# Side-chain swaps in a nanobody against a YlbF family regulator

The target was a YlbF family regulator from Clostridiaceae.

Target sequence: MSVQQTARALVRDIKSTKEFAELKRAKADIEKYKDLKEEIERFQRKQMEIFSGNRSKRESERLAAQLDQEFKSFSRNPQVNRFIRAGKNFNNMMSKLYKEINNQLDSELK

Starting nanobody, numbered sequentially along the chain: QVQLQESGGGLVQAGGSLRLSCAASGTIFSTNVMGWYRQAPGKEREFVATITGSGSTKYADSVKGRFTISRDNAKNTVYLQMNSLKPEDTAVYYCAVLDIPPYSIEPAETYWGQGTQVTVSS

Folding the sequences together gives this model.
């Protein structure tokens, strides 16, 4: 059995988790609402622009604070809140998986 | 948590070259964006260049054609090749990472390095 075959089996198991299923459902719910999807995409673009923008530290901090308020506002929407929670749960599960892999490799190579 | 370590700074004559490196240690998402900023004495920090995980780049106008950003995704290390250096490029250069959680709309985390001095003499 190859590493590639085992990796594909792992991905199948990840896709069978409650965390993955809930993330898919929450994402599908967001996508039903075109305006909400566009607002989320605009939020994500603003983050990139602040990071990659040629502006002063003070202006960048002001824009970041404004963006934080926008996030708090739209996160009160139930569909958005569900997506945030689903994303956190899935990312936490993946982080634990990566940590376990690294720990076992490090124990042999350190 | 996430730590950034810059290296490669120093003193160089005008017209010369330097290559900066910055390695991110700790767990970060593959969707991160890495970048370089600089701050000259008495001035505000300014954007220099960014590179996404997929390799898309952005440069400040003042460095286009002279500086090249690149990255090694396996090592989460970003590089800045600085050619045709001018005294105006003298600054502390900071590495930065925007760590973007996949499958989420949460505000991304920004991490900053301690900086490395670049001095270009005339």
């Amino acid at each position: 059995m190859s590493v590639q075959q085992t990796a594909r089996a792992l991905v199948r198991d990840i896709k069978s988790t409650k965390e993955f299923a809930e993330l898919k459902r929450a994402k599908a719910d967001i996508e039903k609402y075109k305006d909400l999807k566009e607002e989320i995409e605009r939020f994500q673009r603003k983050q990139m622009e602040i990071f990659s923008g040629n502006r002063s530290k003070r202006e960048s901090e002001r824009l970041a604070a404004q963006l934080d308020q926008e996030f708090k506002s739209f996160s009160r929407n139930p569909q958005v809140n569900r997506f945030i929670r689903a994303g956190k749960n899935f990312n936490n599960m993946m982080s634990k998986l990566y940590k376990e892999i690294n720990n076992q490799l490090d124990s042999e190579l350190k | 948590q996430v730590q950034l370590q810059e290296s490669g700074g120093g003193l160089v004559q005008a017209g010369g070259s330097l290559r900066l490196s910055c390695a991110a240690s700790g767990t970060i998402f593959s969707t991160n964006v890495m970048g370089w900023y600089r701050q000259a004495p008495g001035k505000e920090r300014e954007f220099v260049a960014t590179i996404t995980g997929s390799g898309s780049t952005k440069y400040a106008d003042s460095v286009k054609g002279r500086f090249t950003i690149s990255r090694d995704n396996a090592k989460n290390t970003v590089y800045l090749q600085m050619n045709s250096l001018k005294p105006e490029d003298t600054a502390v250069y900071y590495c930065a990472v925007l760590d973007i959680p996949p499958y989420s709309i949460e505000p991304a985390e920004t991490y900053w390095g301690q900086g490395t001095q670049v001095t270009v003499s005339s």

All structures were generated computationally, and binding effects were predicted from them rather than measured.

## 1. L98V+Y103V+I105S

The CDR3 swaps L98V+Y103V+I105S greatly weakened predicted affinity, so the starting design remained the incumbent. Originally, binder L98 lay against target M48 and F51, Y103 against target L23 and F90, and I105 among target I40, F74, F83 and I84. The new design could not be placed reliably. Loss of hydrophobic bulk was a plausible cause, although no single swap could be blamed.

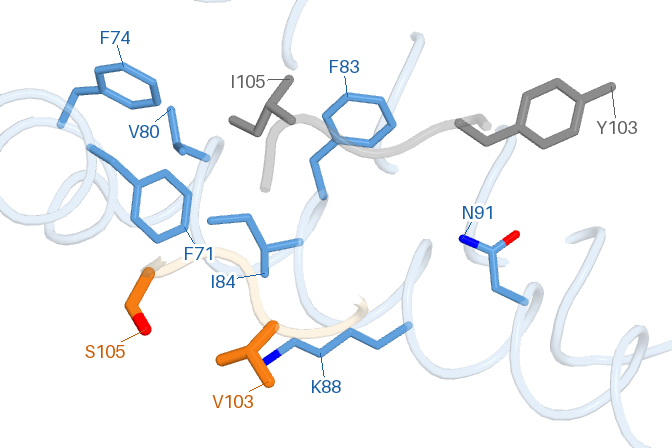
I105S and Y103V laid onto the earlier pose near target F74, F83, I84 and N91, with old side chains gray, new ones orange and target residues blue. Each close-up shows one of several predicted models, with close polar atoms joined by dashes; the text follows the consensus of the predictions, so the two can differ.

## 2. G35N

The model indicated that G35N, in CDR1, left interface strength about the same, and the swap was not kept. Asparagine rested against target F51, which glycine had only grazed. Other contacts shifted, and binder V33 and T50 lost their hold on that ring, suggesting that gains and losses cancelled.

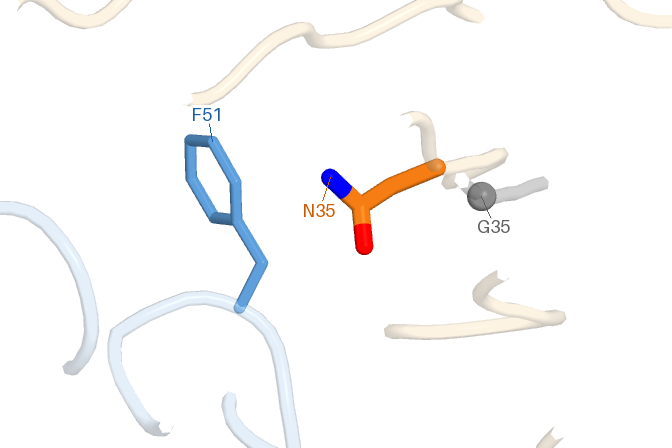
G35N beside target F51.

## 3. S104T+E106V+P107V

Owing to S104T+E106V+P107V in CDR3, the predicted interaction was reinforced, and this design became the incumbent. Binder S104 had only brushed the target, whereas T104 hydrogen-bonded to the backbone of target I84, lay against G87 and bonded through its own backbone to Q44. Binder V106 traded a salt bridge with target K88 for a backbone hydrogen bond to Q47. Binder V107 touched target L67 and F71, where proline had touched F43 and F71. The loop may have seated better against the helices, but this design alone could not apportion credit.

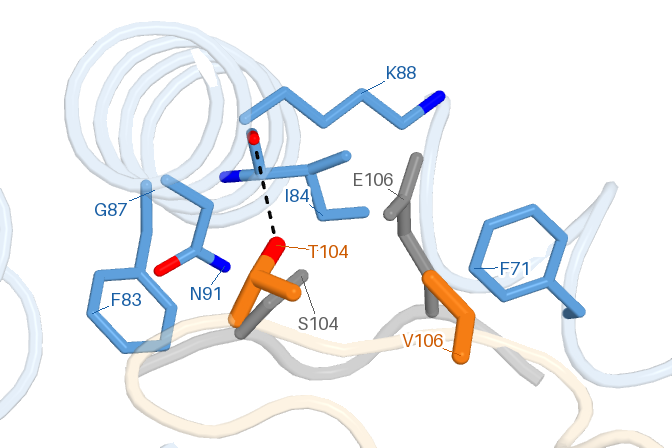
S104T and E106V near target F71, I84, G87 and K88.

## 4. P101L+Y103R+V106D

With P101L+Y103R+V106D in place in CDR3, predicted binding was far weaker than for the incumbent, which was retained. Binder P101 had skimmed target N91, Y103 had covered target L23 and F90, and V106 had bonded to target Q47. No dependable pose emerged. New charges beside a largely nonpolar surface may have hurt, as may the loss of a proline.

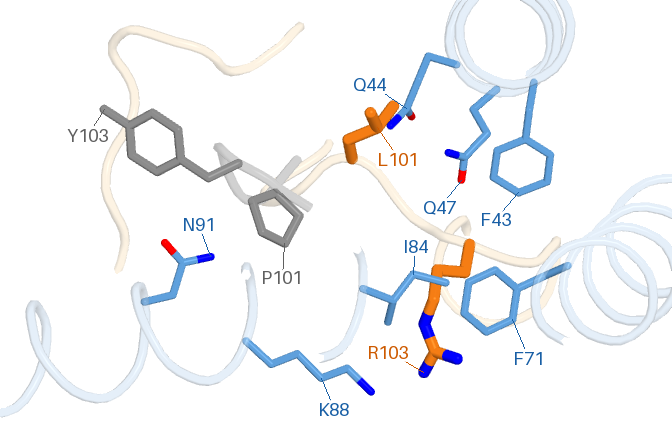
Y103R and P101L laid onto the earlier pose, with target F43, Q47, I84 and N91.

## 5. Y103I

Here Y103I was examined alone. Predicted binding was sharply diminished, and the swap was dropped. The binder no longer adopted a well-defined position. Because isoleucine is also hydrophobic, contact with target L23 and F90 probably depended on the reach or flat face of the tyrosine ring.

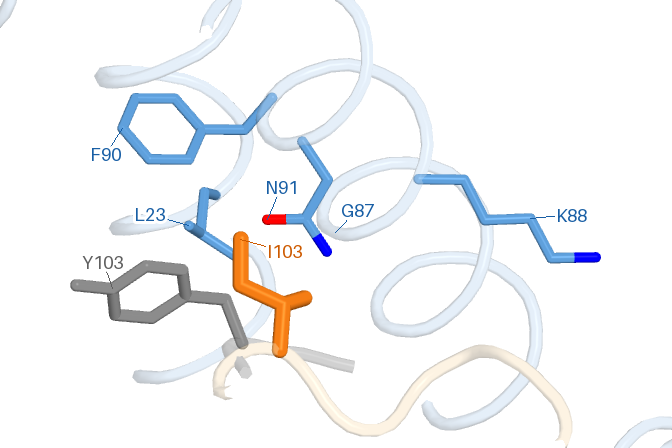
Y103I laid onto the earlier pose near target L23, F90 and N91.

## 6. P101N

Compared with the incumbent, P101N was predicted to be far worse and was discarded. Proline had made only glancing contact with target N91, and the new design had no reliable pose, so contacts did not explain the loss. Proline restricts the backbone and may have held CDR3 in shape.

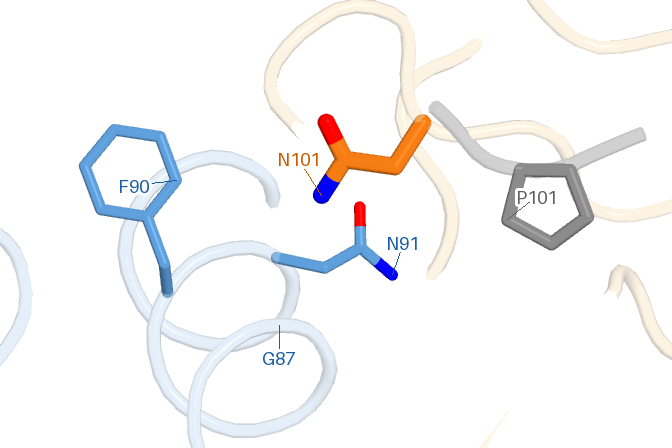
P101N near target G87, F90 and N91.

## 7. V106I

V106I greatly weakened predicted affinity and was not carried forward. Binder V106 had bonded to target Q47 through its backbone, which isoleucine could in principle also do, yet no trustworthy pose was obtained. The larger side chain may have fitted the loop poorly, although no contact showed this.

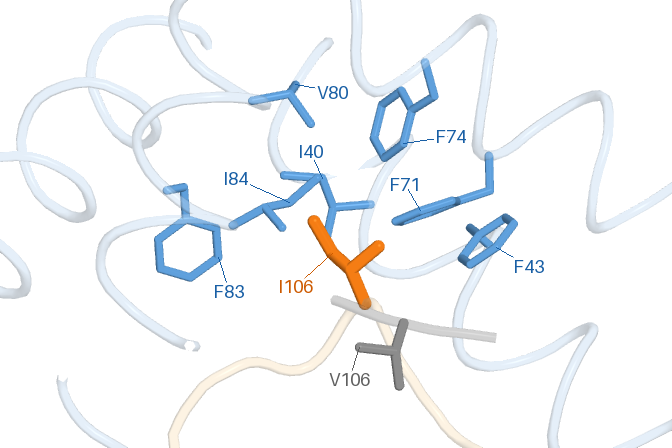
V106I with target F43, F71, F74 and I84.

## 8. P102I

According to the model, P102I in CDR3 weakened the interface severely, and the incumbent stood. The backbone of binder P102 had hydrogen-bonded to target N91, whereas isoleucine made no lasting contact. A new contact between binder I28 and target Y98 did not compensate. This proline, too, probably helped to set the loop's geometry.

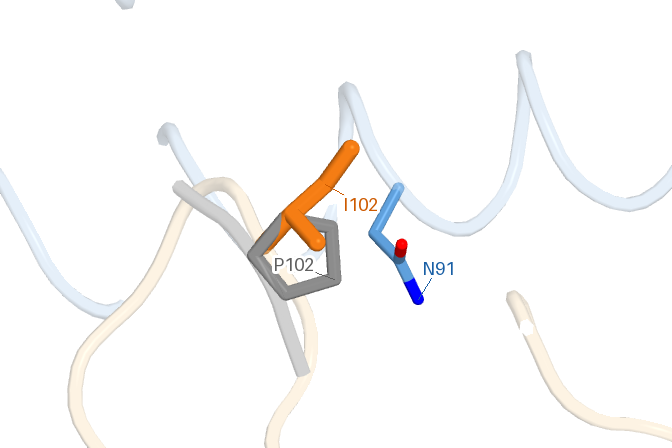
P102I beside target N91.

## 9. T104V

As a result of T104V, the predicted interaction was badly undermined, so threonine stayed. Valine has nearly the same shape but lacks the hydroxyl. It still touched target G87 but lost the hydrogen bonds to Q44 and I84, while binder Y103 parted from target L23. Shape alone appeared insufficient.

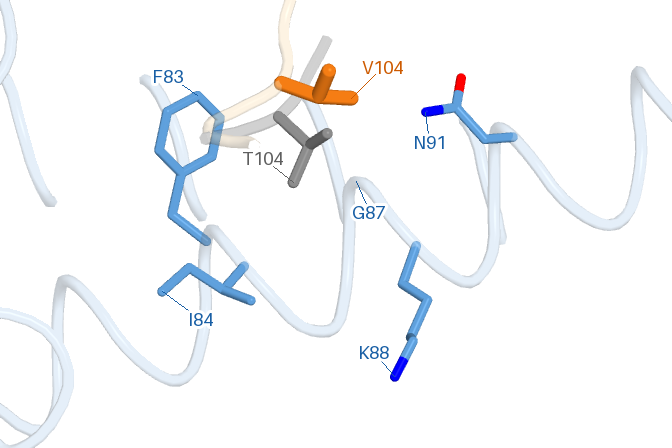
T104V near target I84, G87 and K88.

## 10. T104S

With T104S restoring the original serine, modelled binding was far weaker than for the incumbent, and the reversion was rejected. Serine kept a hydroxyl and touched target G87, yet the same hydrogen bonds vanished, as did contact between binder I105 and target I84. Threonine's methyl group may have oriented its hydroxyl. The reversion singled out T104 as important within design 3.

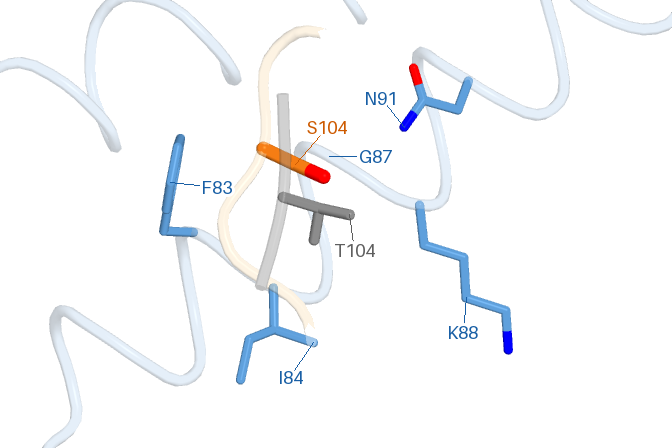
T104S near target F83, I84 and G87.

## 11. T104M

When T104M was examined, predicted binding was greatly diminished, and the incumbent was kept. Methionine extended across target G87, K88 and N91 but lacked threonine's hydrogen bonds, and binder I105 again left target I84. Broader contact along this helix apparently could not replace the polar anchor.

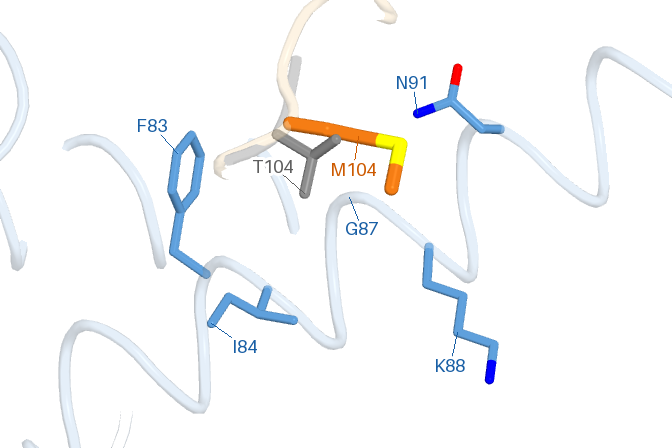
T104M alongside target G87, K88 and N91.

## 12. Y103S

Set against the incumbent, Y103S was computed to be far worse and was dropped. The binder could not be positioned with confidence. Small, polar serine presumably left target L23 and F90 uncovered, and its hydroxyl was no substitute for the whole tyrosine side chain.

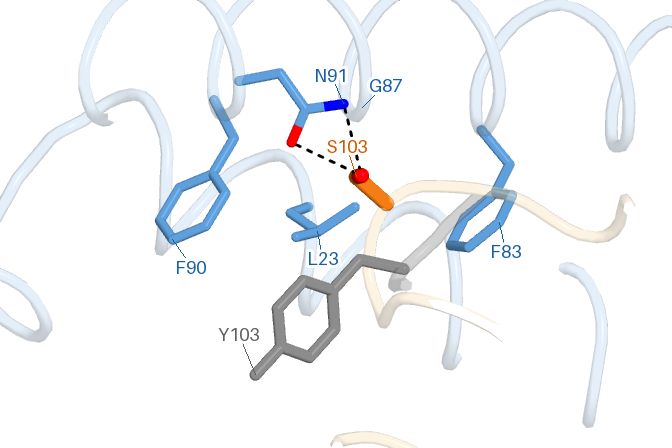
Y103S near target L23, G87 and F90.

## 13. L98F

L98F, in CDR3, weakened predicted affinity and was not adopted. Leucine had spanned target M48 and F51, whereas phenylalanine met only F51. Binder A108 gained contact with target Q47 and F51, but binder V33 and T50 lost F51. The added ring may have crowded the residues already surrounding that side chain.

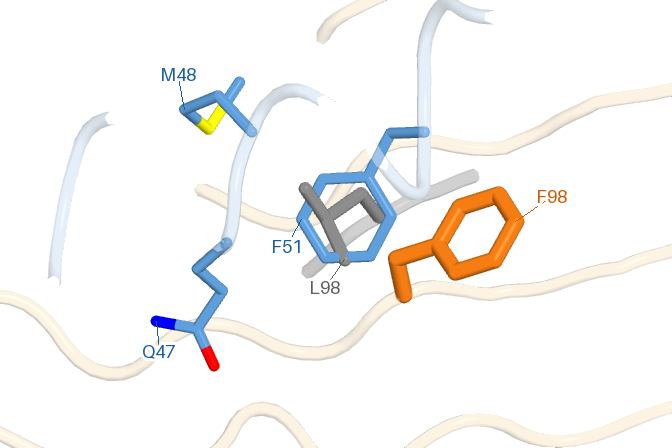
L98F beside target Q47, M48 and F51.

## 14. V33L+Y103L+T110V

In the model, V33L+Y103L+T110V weakened the interface greatly, and none of the swaps was kept. Binder V33, in CDR1, had touched target M48 and F51, and binder T110, in CDR3, had also met F51. No credible pose remained. Removing the Y103 ring from target L23 and F90 could have sufficed, given designs 5 and 12, but the effects were not separated.

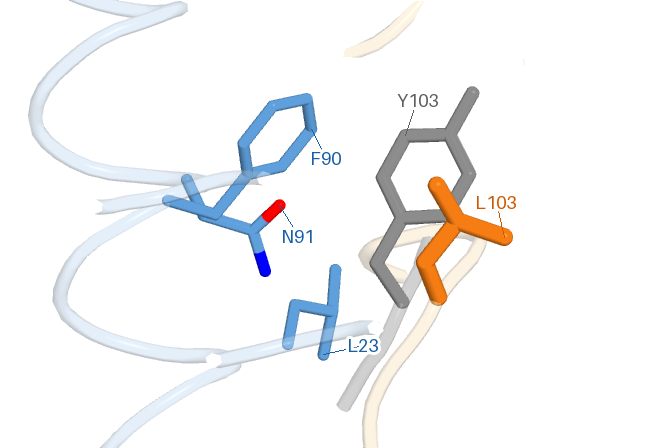
Y103L near target L23, F90 and N91.

## 15. G35Y

Because of G35Y in CDR1, the predicted interaction was undermined, and glycine was retained. Like asparagine earlier, tyrosine reached target F51 while binder V33 and T50 lost it. The backbone hydrogen bond from binder F47 to target N54 also disappeared. Filling this space seemed to displace existing contacts, with a net cost for the bulkier residue.

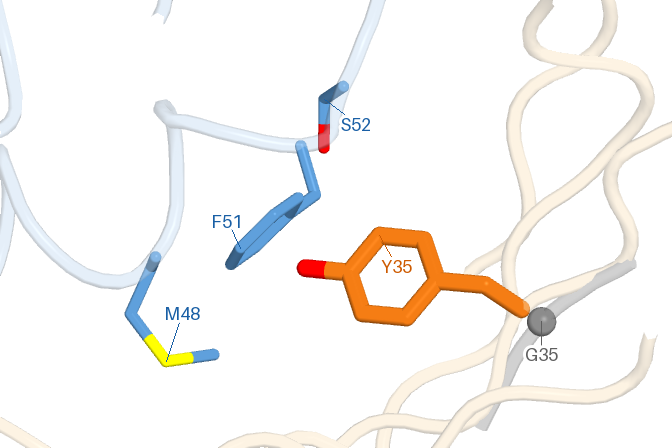
G35Y near target M48, F51 and S52, with the old binder laid onto the new pose.

## 16. D99A

With D99A in place in CDR3, predicted binding was stronger than for the incumbent, and the swap was carried forward. Neither residue touched the target persistently, and binder E44 lost contact with target S56, so contacts did not account for the gain. Removing the charge may have favored the loop's bound shape.

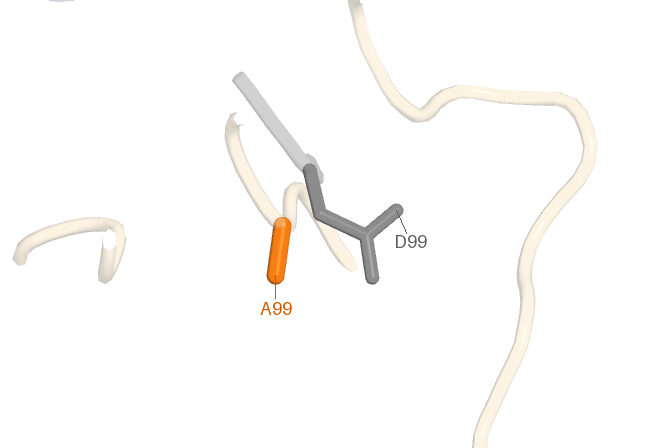
D99A, with no target residue close enough to be drawn.

## 17. V106A

Here V106A was examined. Predicted binding was essentially unaffected, and valine stayed. Alanine preserved the backbone hydrogen bond to target Q47. Together with design 7, this suggested that the position worked mainly through its backbone and tolerated trimming better than enlargement to isoleucine.

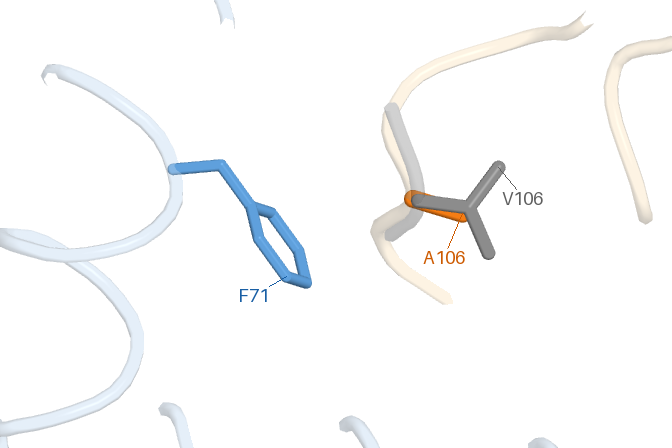
V106A near target F71.

## 18. I105V

Relative to the incumbent, I105V in CDR3 was predicted to be better and was adopted. Isoleucine had sat among target I40, F43, F71, F74, F83 and I84. Valine gave up F71 and F83, kept the others and added Q44. The shorter branched side chain may have settled more comfortably into this hydrophobic pocket.

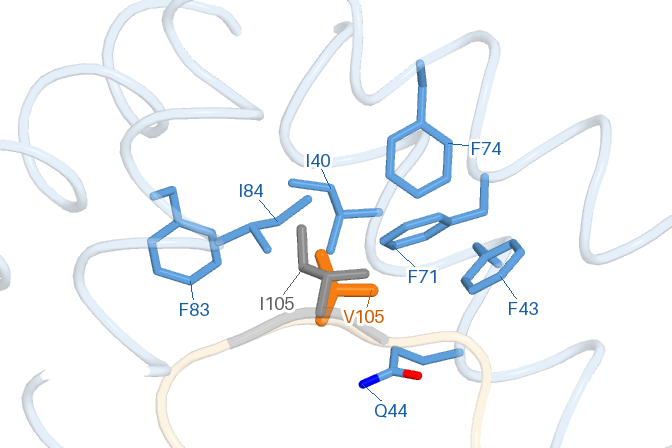
I105V among target I40, F43, Q44, F71, F74, F83 and I84.

## 19. V107K

V107K, in CDR3, weakened predicted affinity and was set aside. Lysine retained valine's contact with target F71 and formed a salt bridge with D68. Binder V105 gained target F83, while binder Y37 lost its hydrogen bond to the backbone of target G53. The cost of stripping water from a flexible, charged side chain may have outweighed the new pairing.

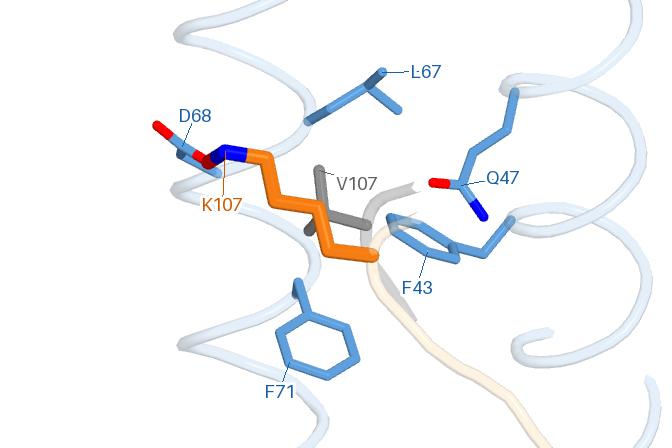
V107K near target L67, D68 and F71.

## Final design and interface preferences

The best design overall was design 18, which carried D99A+S104T+I105V+E106V+P107V. It was predicted to bind far better than the start, with a confidently modelled interface.

Final sequence: QVQLQESGGGLVQAGGSLRLSCAASGTIFSTNVMGWYRQAPGKEREFVATITGSGSTKYADSVKGRFTISRDNAKNTVYLQMNSLKPEDTAVYYCAVLAIPPYTVVVAETYWGQGTQVTVSS

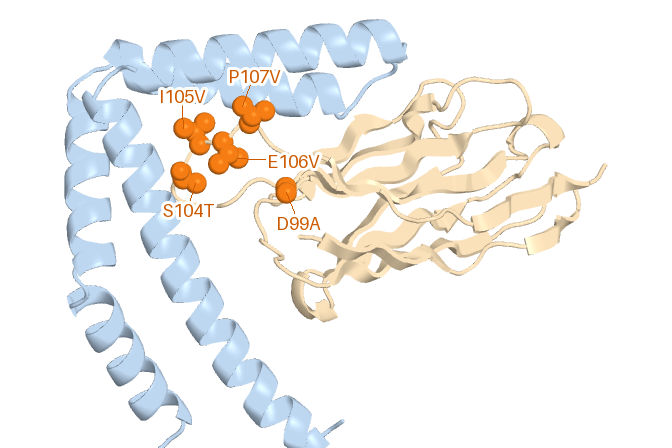
The whole final complex, with the target pale blue, the binder pale orange and side chains that differ from the start as orange spheres.

The predictions favored a CDR3 that fitted closely against the target's helices. This meant tyrosine at binder position 103 against target L23 and F90, threonine at 104 bonding to the backbone of target I84, and valine at 105 in the hydrophobic pocket. Valine at 107, against target F71, was preferred to lysine. The backbones of binder residues 106 and 108 bonded to target Q47, with valine or alanine serving at 106. Prolines at binder 101 and 102 and alanine at 99 were also favored, possibly for loop shape.

A second patch centered on target M48 and F51, surrounded by binder V33, T50, A96, L98 and T110, while binder Y37, F47 and K58 held the adjoining target loop. The predictions argued against adding aromatic bulk there at binder positions 35 or 98. They also argued against isoleucine at 106 and against replacing P101, P102, Y103 or T104.